# Mutations in an antibody Fv against a peptidyl-prolyl cis-trans isomerase

The target was a peptidyl-prolyl cis-trans isomerase from Gammaproteobacteria.

Target sequence (residues cited without a prefix): MSEYRIDEGMEVTLHFTLKLEDGTVVDSTRDKEPATFQVGDGNLPPGFERPLEGMTGGESGSFEITPEHGFGQHNPQNVQMLSRDDFAEIEPEIGTVMSFADPAGGELPGVIVAINERQVEVDFNHPLAGRTLTFEVEVLDVKPAHTH

Starting Fv (heavy chain H:, light chain L:, each numbered sequentially): VH: EVQLQESGPSLVKPSQTLSLTCSVTGDSVMNNKDSWIRKFPGNKLEYMGYIYLLGTTDYHPSLKSRISITRDTSKNQYYLQLNSVTTEDTATYYCASLPFPVWGAGTTVTVSS VL: DIVLTQSPATLSVTPGDSVSLSCRASQSVKSKLHWYQQKSHESPRLLIKYASLRASGIPSRFSGSGSGTDFTLSINSVETEDFGMYFCQQDDDDLITFGGGTKLEIK

Backbone model:
């Protein structure tokens, strides 16, 4: 039997799990259908697709994804101090995502990272910015792409 | 500002596949839970599912057997495919980012012979 | 699934009236309950987030209250542009759900 390797022109079916450094799972196909994509079709971001090159069906791997190849660096200018008064009767909780008014109009999601009596510190970066991630993969099948 | 715009056919025949595109500007599709929501005649809203982070999808259980949400990060677009449609799939379809501060304009799709 | 039950299904009022719309959740959603307005031929518009915070640009005649399972949207002195559909939505659970809506219509 010919054994195909992940490369241009291939359709790949795999399971993955994405973890933080402390082992917390942030995304996984294990409870869902495996992912199926064609190499280079944009479904899987390049920093996560590139480590898979050369793998075959039945192989597993674990890859460290640095912020450069993942979701970028943490920008401290995207951390804002908001007045506790902006929350009125709501009790903010550290670690929760809330929606906030954007000065340019509309709403932006942000993460509550610190609270004191007068201020709430809100991080508007992507939640995974600045994080080194563990990308665990189990390749189920690799075959030449067809239509689609 | 994040902006979303749906595109696709306004009429689909029963048993065919409904295919829609959401074009996103002002942020990367990789950074949000890129979702589809539909509104039926009679004003009932149904969350259909999303695609997030590395392309993991989450689908409403009633749709799981015939829905597919995909994306193309290089085009900053994400897509809905709904297979084997019936007249009960007639609705206005919205793309939306999660958490829900931003909705597309919506596109009405009629499923009819 | 968390079921959101809105009542009444329809409110018929005269401009200037004050009204309250109810949303009840089948289990606690804490404060992760949001209110949307949808006028004919428009996309939904976020009115109230986290049960009680007005979204950007929303007039002060709109207010929200409640936590856990019982939530209220209040409109003080309804204006003609307020007629339309109102939906509650929760995102405490992985499966996001919407209420069945309340239609606010002119008497």
């Amino acid at each position: 039997m010919s054994e195909y390797r992940i490369d241009e022109g291939m359709e790949v079916t795999l399971h993955f799990t994405l973890k933080l450094e402390d082992g917390t799972v942030v995304d996984s196909t294990r409870d869902k259908e495996p992912a199926t994509f064609q190499v280079g079709d944009g479904n899987l971001p390049p920093g996560f697709e590139r480590p898979l090159e050369g793998m075959t069906g039945g192989e597993s791997g674990s890859f460290e994804i640095t912020p450069e190849h993942g979701f970028g660096q943490h920008n401290p200018q995207n951390v804002q101090m908001l007045s506790r008064d902006d929350f009125a009767e709501i009790e903010p909780e550290i670690g929760t995502v809330m929606s906030f008014a954007d000065p340019a109009g509309g709403e932006l999601p942000g993460v509550i990272v610190a609270i004191n009596e007068r201020q709430v510190e809100v991080d508007f970066n992507h939640p995974l910015a600045g994080r080194t991630l563990t990308f665990e993969v189990e390749v189920l099948d690799v075959k030449p792409a067809h239509t689609h | 500002e994040v902006q979303l715009q749906e595109s696709g056919p306004s009429l689909v025949k029963p048993s065919q596949t409904l295919s829609l595109t959401c074009s996103v500007t002002g942020d990367s599709v990789m950074n949000n839970k890129d979702s589809w929501i539909r509104k039926f005649p009679g004003n009932k809203l149904e969350y259909m599912g999303y695609i997030y982070l590395l392309g993991t999808t989450d689908y409403h259980p009633s749709l799981k057997s015939r829905i597919s949400i995909t994306r193309d990060t290089s085009k900053n677009q994400y897509y809905l495919q709904l297979n084997s449609v019936t007249t009960e799939d007639t609705a206005t379809y919205y793309c939306a980012s999660l958490p829900f501060p931003v909705w597309g304009a919506g596109t009405t799709v009629t499923v009819s012979s | 699934d968390i079921v959101l039950t809105q009542s009444p299904a329809t409110l018929s009022v005269t401009p200037g009236d004050s009204v309250s719309l109810s949303c009840r959740a089948s289990q606690s959603v804490k404060s992760k309950l949001h209110w949307y307005q949808q006028k004919s031929h428009e996309s939904p518009r976020l009115l109230i987030k986290y049960a009680s915070l007005r979204a950007s640009g929303i007039p002060s005649r709109f207010s929200g209250s409640g936590s856990g399972t019982d939530f209220t949207l209040s409109i003080n002195s309804v204006e003609t542009e307020d007629f339309g559909m109102y939906f509650c939505q929760q995102d405490d659970d992985d499966l996001i759900t919407f209420g069945g809506g309340t239609k606010l219509e002119i008497k």

All structures and binding changes were predicted computationally, not measured.

## Round 1: H:T57F and L:L53F

With H:T57F and L:L53F, the Fv was a far poorer predicted binder than the starting design, the initial baseline. L:Leu53 had rested against Phe87 and Ile90, while H:Thr57 only grazed Lys32. The larger rings may have crowded these sites, but the variant could not be placed reliably on the target.

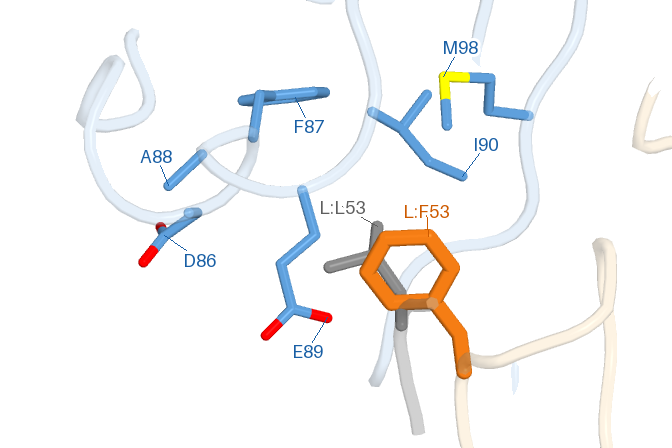
L:L53F near Phe87, Ile90 and Met98, with the old side chain gray, the new one orange and target residues blue. The close-ups each come from a single predicted structure, whose polar contacts are dashed; the text follows the consensus of the predictions, so the two can differ.

## Round 2: H:L53S and H:L54I

H:L53S and H:L54I came out far behind in the prediction. In the baseline, H:Leu53 lay against Asp27, Phe71 and Leu128, and H:Leu54 occupied a hydrophobic pocket of Phe16, Leu18, Leu44, Pro45, Phe48 and Phe135. No dependable complex emerged, but serine offers less nonpolar surface, and β-branched isoleucine may have fitted the pocket poorly.

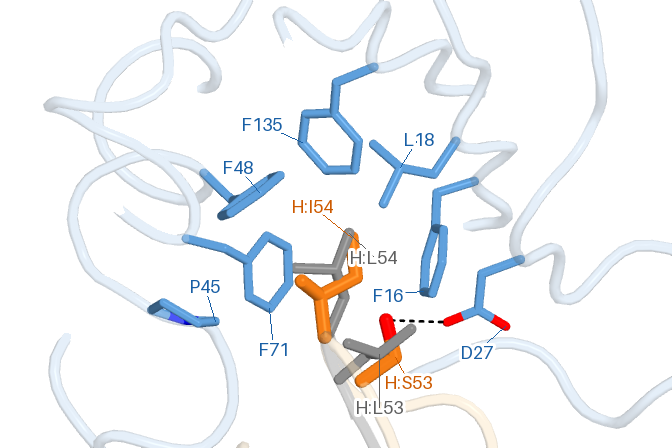
H:L53S and H:L54I with Phe16, Leu18, Asp27, Phe48 and Phe71.

## Round 3: H:L53Y, H:P101K, L:K49T and L:A55H

Combining H:L53Y, H:P101K, L:K49T and L:A55H gave a much poorer predicted binder, with an uncertain binding mode. Glu107 had contacted H:Pro101, brushed L:Ala55 and formed a salt bridge with framework residue L:Lys49, which also hydrogen-bonded to the Ser99 backbone. Threonine cannot form that bridge, and tyrosine may have been too large beside Phe71, although neither effect was isolated.

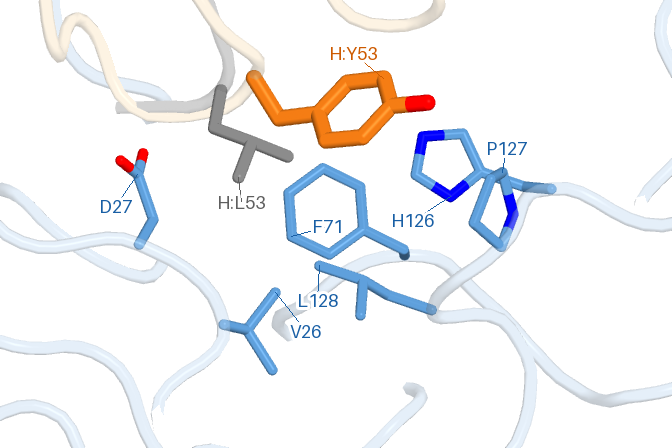
H:L53Y with Asp27, Phe71, His126 and Leu128.

## Round 4: H:N31S and H:L54E

The prediction put H:N31S with H:L54E behind the baseline. H:Asn31, in CDR-H1, had leaned on His126. The new contacts were unresolved, but burying a carboxylate in the hydrophobic pocket around H:Leu54 was the likelier cost.

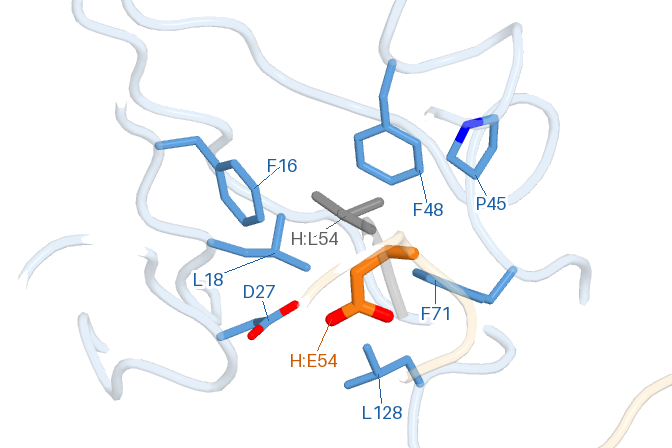
H:L54E overlaid on the baseline pose, among Phe16, Leu18, Pro45, Phe48 and Phe71.

## Round 5: H:L53H and H:P101R

The variant carrying H:L53H and H:P101R fell far behind in the prediction and had no reliable orientation. Polar histidine may have substituted poorly for leucine against Phe71 and Leu128. Arginine could complement Glu107, but removing proline may also have loosened CDR-H3.

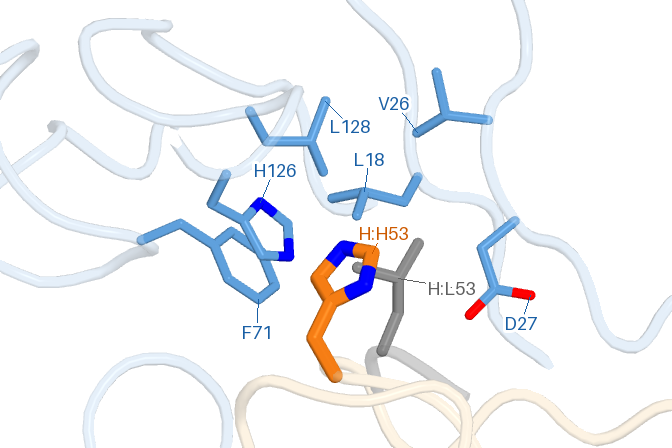
H:L53H overlaid on the baseline pose, near Asp27, Phe71 and Leu128.

## Round 6: H:P101R and L:Y50V

Pairing H:P101R with L:Y50V produced a poorer predicted binder. H:Arg101 kept the Glu107 contact and reached Pro109, without forming a salt bridge. L:Val50 still met Ile90 and Met98 but lacked the tyrosine's hydrogen bond to the Ser99 backbone, a plausible source of the decline.

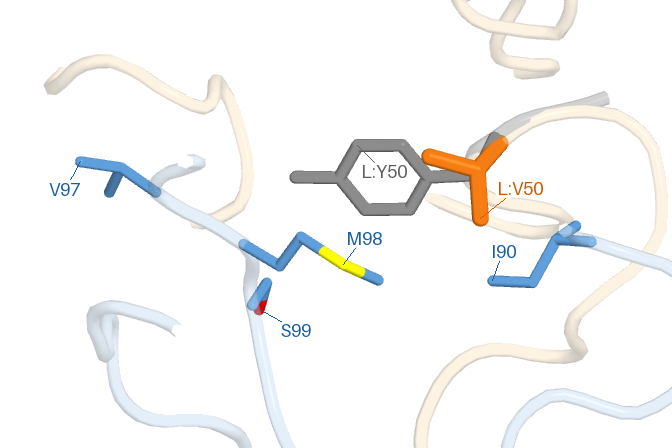
L:Y50V with Ile90, Val97, Met98 and Ser99.

## Round 7: L:Y50F and L:L53K

L:Y50F and L:L53K, both in CDR-L2, left the Fv far behind in the prediction. Without a trustworthy complex, the explanation rested on chemistry: phenylalanine lacks the hydroxyl that probably bonded to Ser99, and lysine brought charge to a position facing nonpolar Phe87 and Ile90.

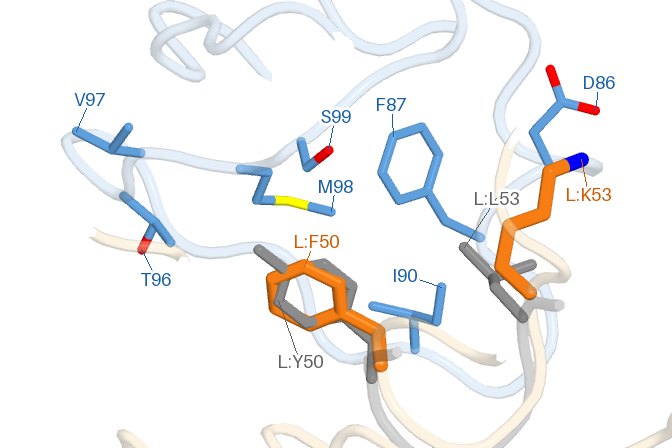
L:Y50F and L:L53K with Phe87, Ile90, Met98 and Ser99.

## Round 8: H:N31S and L:L53M

H:N31S with L:L53M came out ahead in the prediction and became the baseline. H:Ser31 touched His126 more lightly than asparagine had, and L:Met53 kept Ile90 but lost Phe87. These reduced contacts did not explain the gain, though flexible, nonpolar methionine may have sat more comfortably against Ile90.

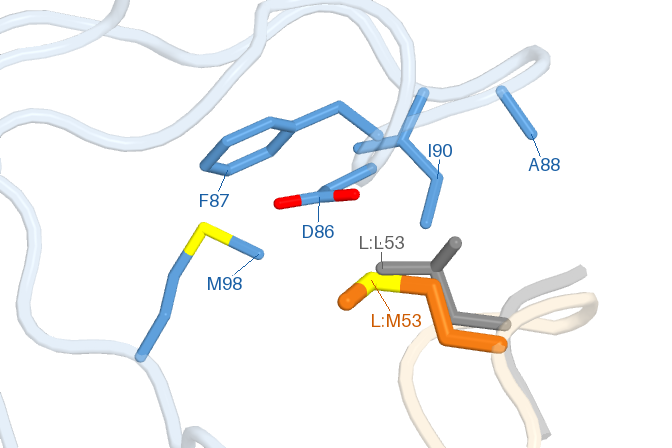
L:L53M with Phe87, Ile90 and Met98.

## Round 9: H:G55W, H:T56M, H:L98F and L:R54L

Adding H:G55W, H:T56M, H:L98F and L:R54L made a better predicted binder, and all four were carried forward. Where H:Gly55 had only skimmed Asn43, tryptophan spread across Phe16, Thr29, Ala35, Phe37, Asn43 and Leu44, and its backbone hydrogen-bonded to Asp27 and Lys32. H:Met56 exchanged threonine's packing and side-chain bond to Asp27 for a backbone bond. The H:Leu54 backbone also gained a bond to Asp27, while H:Arg71 lost its bond to Asn43.

Neither H:98 nor L:54 made persistent target contact before or after. The added aromatic surface was therefore the likeliest contributor, but it was not tested alone.

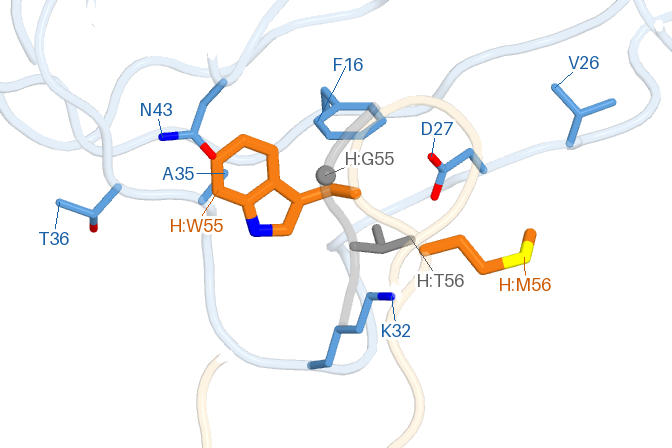
H:G55W and H:T56M with Phe16, Asp27, Lys32, Ala35 and Asn43.

## Round 10: H:N32W, H:L53V, H:L54R and H:F100L

Together, H:N32W, H:L53V, H:L54R and H:F100L finished far behind the new baseline in the prediction, with no well-defined complex. H:Asn32 had lightly touched Pro109, and H:Phe100 had covered Ser99, Glu107, Leu108 and Pro109. Placing charged arginine in the H:Leu54 pocket was a probable liability, although the other mutations could also have contributed.

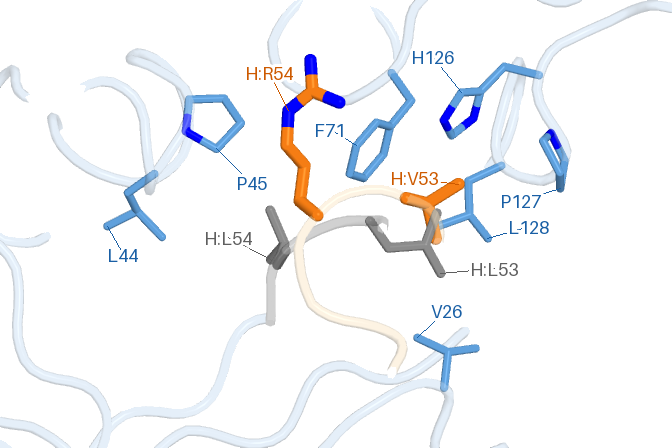
H:L53V and H:L54R with Leu44, Pro45, Phe71 and Leu128.

## Round 11: H:S31N and L:M53N

A poorer predicted binder resulted from H:S31N and L:M53N. H:Asn31 regained its packing against His126, whereas L:Asn53 made only glancing contact with Ala88 and Ile90. This suggested that Ile90 preferred a nonpolar partner, but as in round 8, the two positions changed together.

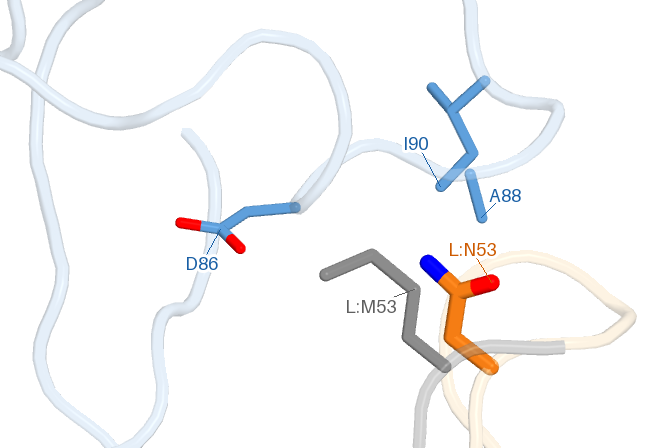
L:M53N with Asp86, Ala88 and Ile90.

## Round 12: L:K49A and L:M53K

L:K49A and L:M53K yielded a much poorer predicted binder. Alanine gave up the Glu107 salt bridge and the Ser99 backbone bond, and L:Lys53 scarcely reached Ile90. The L:Tyr50 hydrogen bond shifted from Ser99 to Val97, and H:Trp55 lost its bond to Lys32, although H:Leu54 gained Leu44. The light-chain losses thus appeared to disturb the wider interface.

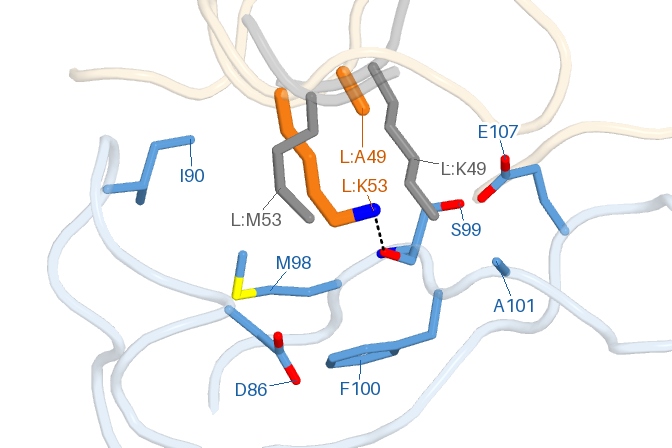
L:K49A and L:M53K with Ile90, Met98, Ser99 and Glu107.

## Round 13: H:K33P and H:F100Y

The prediction placed H:K33P with H:F100Y ahead, and both entered the baseline. H:33 had no lasting target contact as either residue, and H:Tyr100 only brushed Ser99, giving up phenylalanine's broader packing. The contacts did not account for the result; proline may have helped by stiffening CDR-H1.

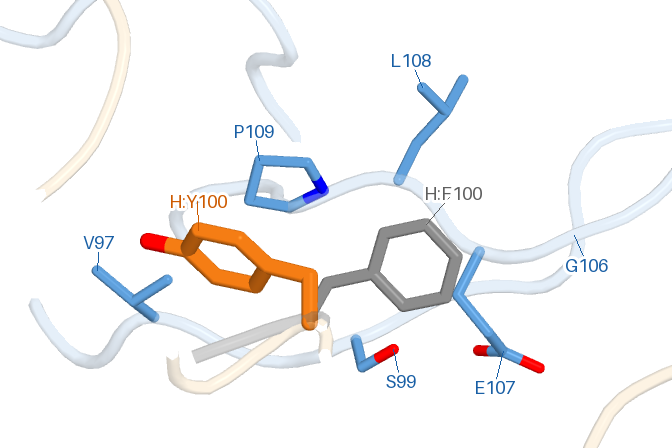
H:F100Y with Ser99, Glu107, Leu108 and Pro109.

## Round 14: H:Y52L and H:L54Y

H:Y52L plus H:L54Y gave a far poorer predicted binder whose placement remained uncertain. H:Tyr52 had made only marginal contact with Asp27, His126 and Pro127, but may have supported CDR-H2. Tyrosine at H:54 was possibly too large or too polar for the leucine's pocket.

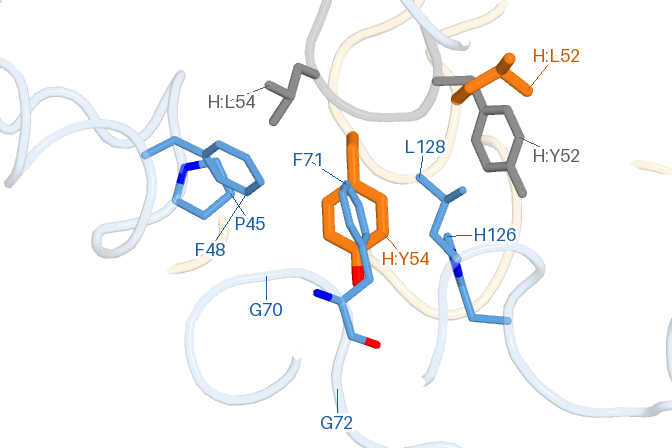
H:Y52L and H:L54Y overlaid on the baseline pose, near Pro45, Phe48, Phe71 and His126.

## Round 15: H:S31Y and L:S52E

With H:S31Y and L:S52E, the Fv came out behind in the prediction. H:Tyr31 settled against His126 and H:Tyr100 gained Glu107 and Leu108, but H:Thr57 lost its hydrogen bond to Lys32. L:Ser52 had skirted Glu89 and Ile90; glutamate put a negative charge beside Glu89, and repulsion may have outweighed the extra packing.

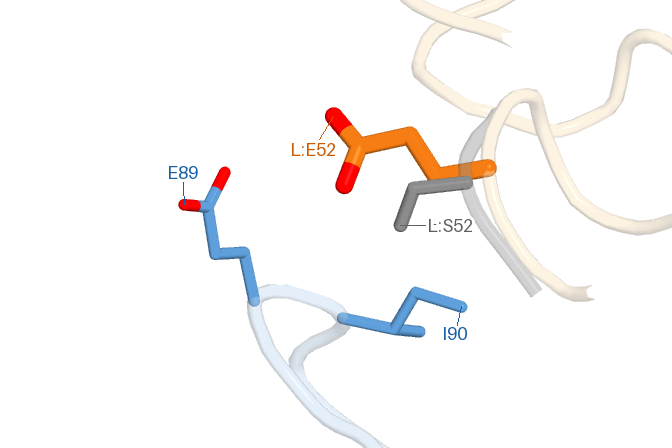
L:S52E with Glu89 and Ile90.

## Final design and target preferences

The round 13 design was the best overall and a far better predicted binder than the start. It carried H:N31S, H:K33P, H:G55W, H:T56M, H:L98F, H:F100Y, L:L53M and L:R54L.

Final sequence: VH: EVQLQESGPSLVKPSQTLSLTCSVTGDSVMSNPDSWIRKFPGNKLEYMGYIYLLWMTDYHPSLKSRISITRDTSKNQYYLQLNSVTTEDTATYYCASFPYPVWGAGTTVTVSS VL: DIVLTQSPATLSVTPGDSVSLSCRASQSVKSKLHWYQQKSHESPRLLIKYASMLASGIPSRFSGSGSGTDFTLSINSVETEDFGMYFCQQDDDDLITFGGGTKLEIK

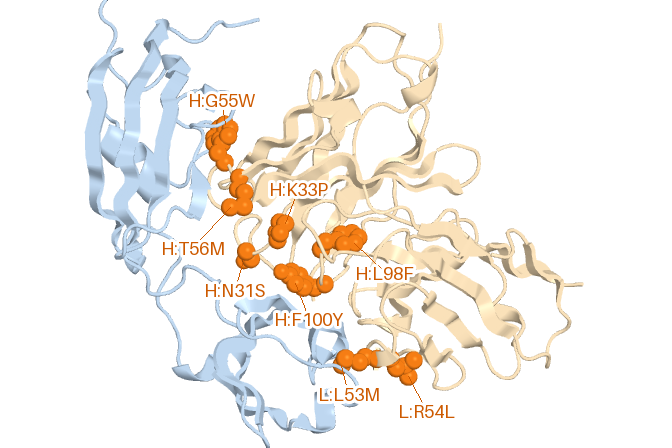
The final complex, with the target pale blue, the binder pale orange and side chains changed from the start as orange spheres.

Because no mutation was tested alone, preferences at individual positions remained inferences. The predictions favored a hydrophobic CDR-H2: leucine at H:53 against Phe71 and Leu128, leucine at H:54 in the phenylalanine-rich pocket, and tryptophan at H:55 reaching Phe16 and Phe37. The loop's backbone bonded to Asp27 and Lys32, with support from H:Met30 against Pro45 and Phe71 and from H:Thr73 bonding to Gly42.

On the light chain, they favored lysine at L:49 for Glu107, tyrosine at L:50 for packing and the Ser99 backbone bond, and flexible, nonpolar methionine at L:53 against Ile90. L:Ser56 added hydrogen bonds to Gly106 and Glu107.

The predictions argued against replacing either CDR-H2 leucine, removing L:Lys49 or L:Tyr50, and placing a polar or aromatic residue at L:53, a basic one at H:101 or an acidic one beside Glu89. Extra contact did not always make a better predicted binder.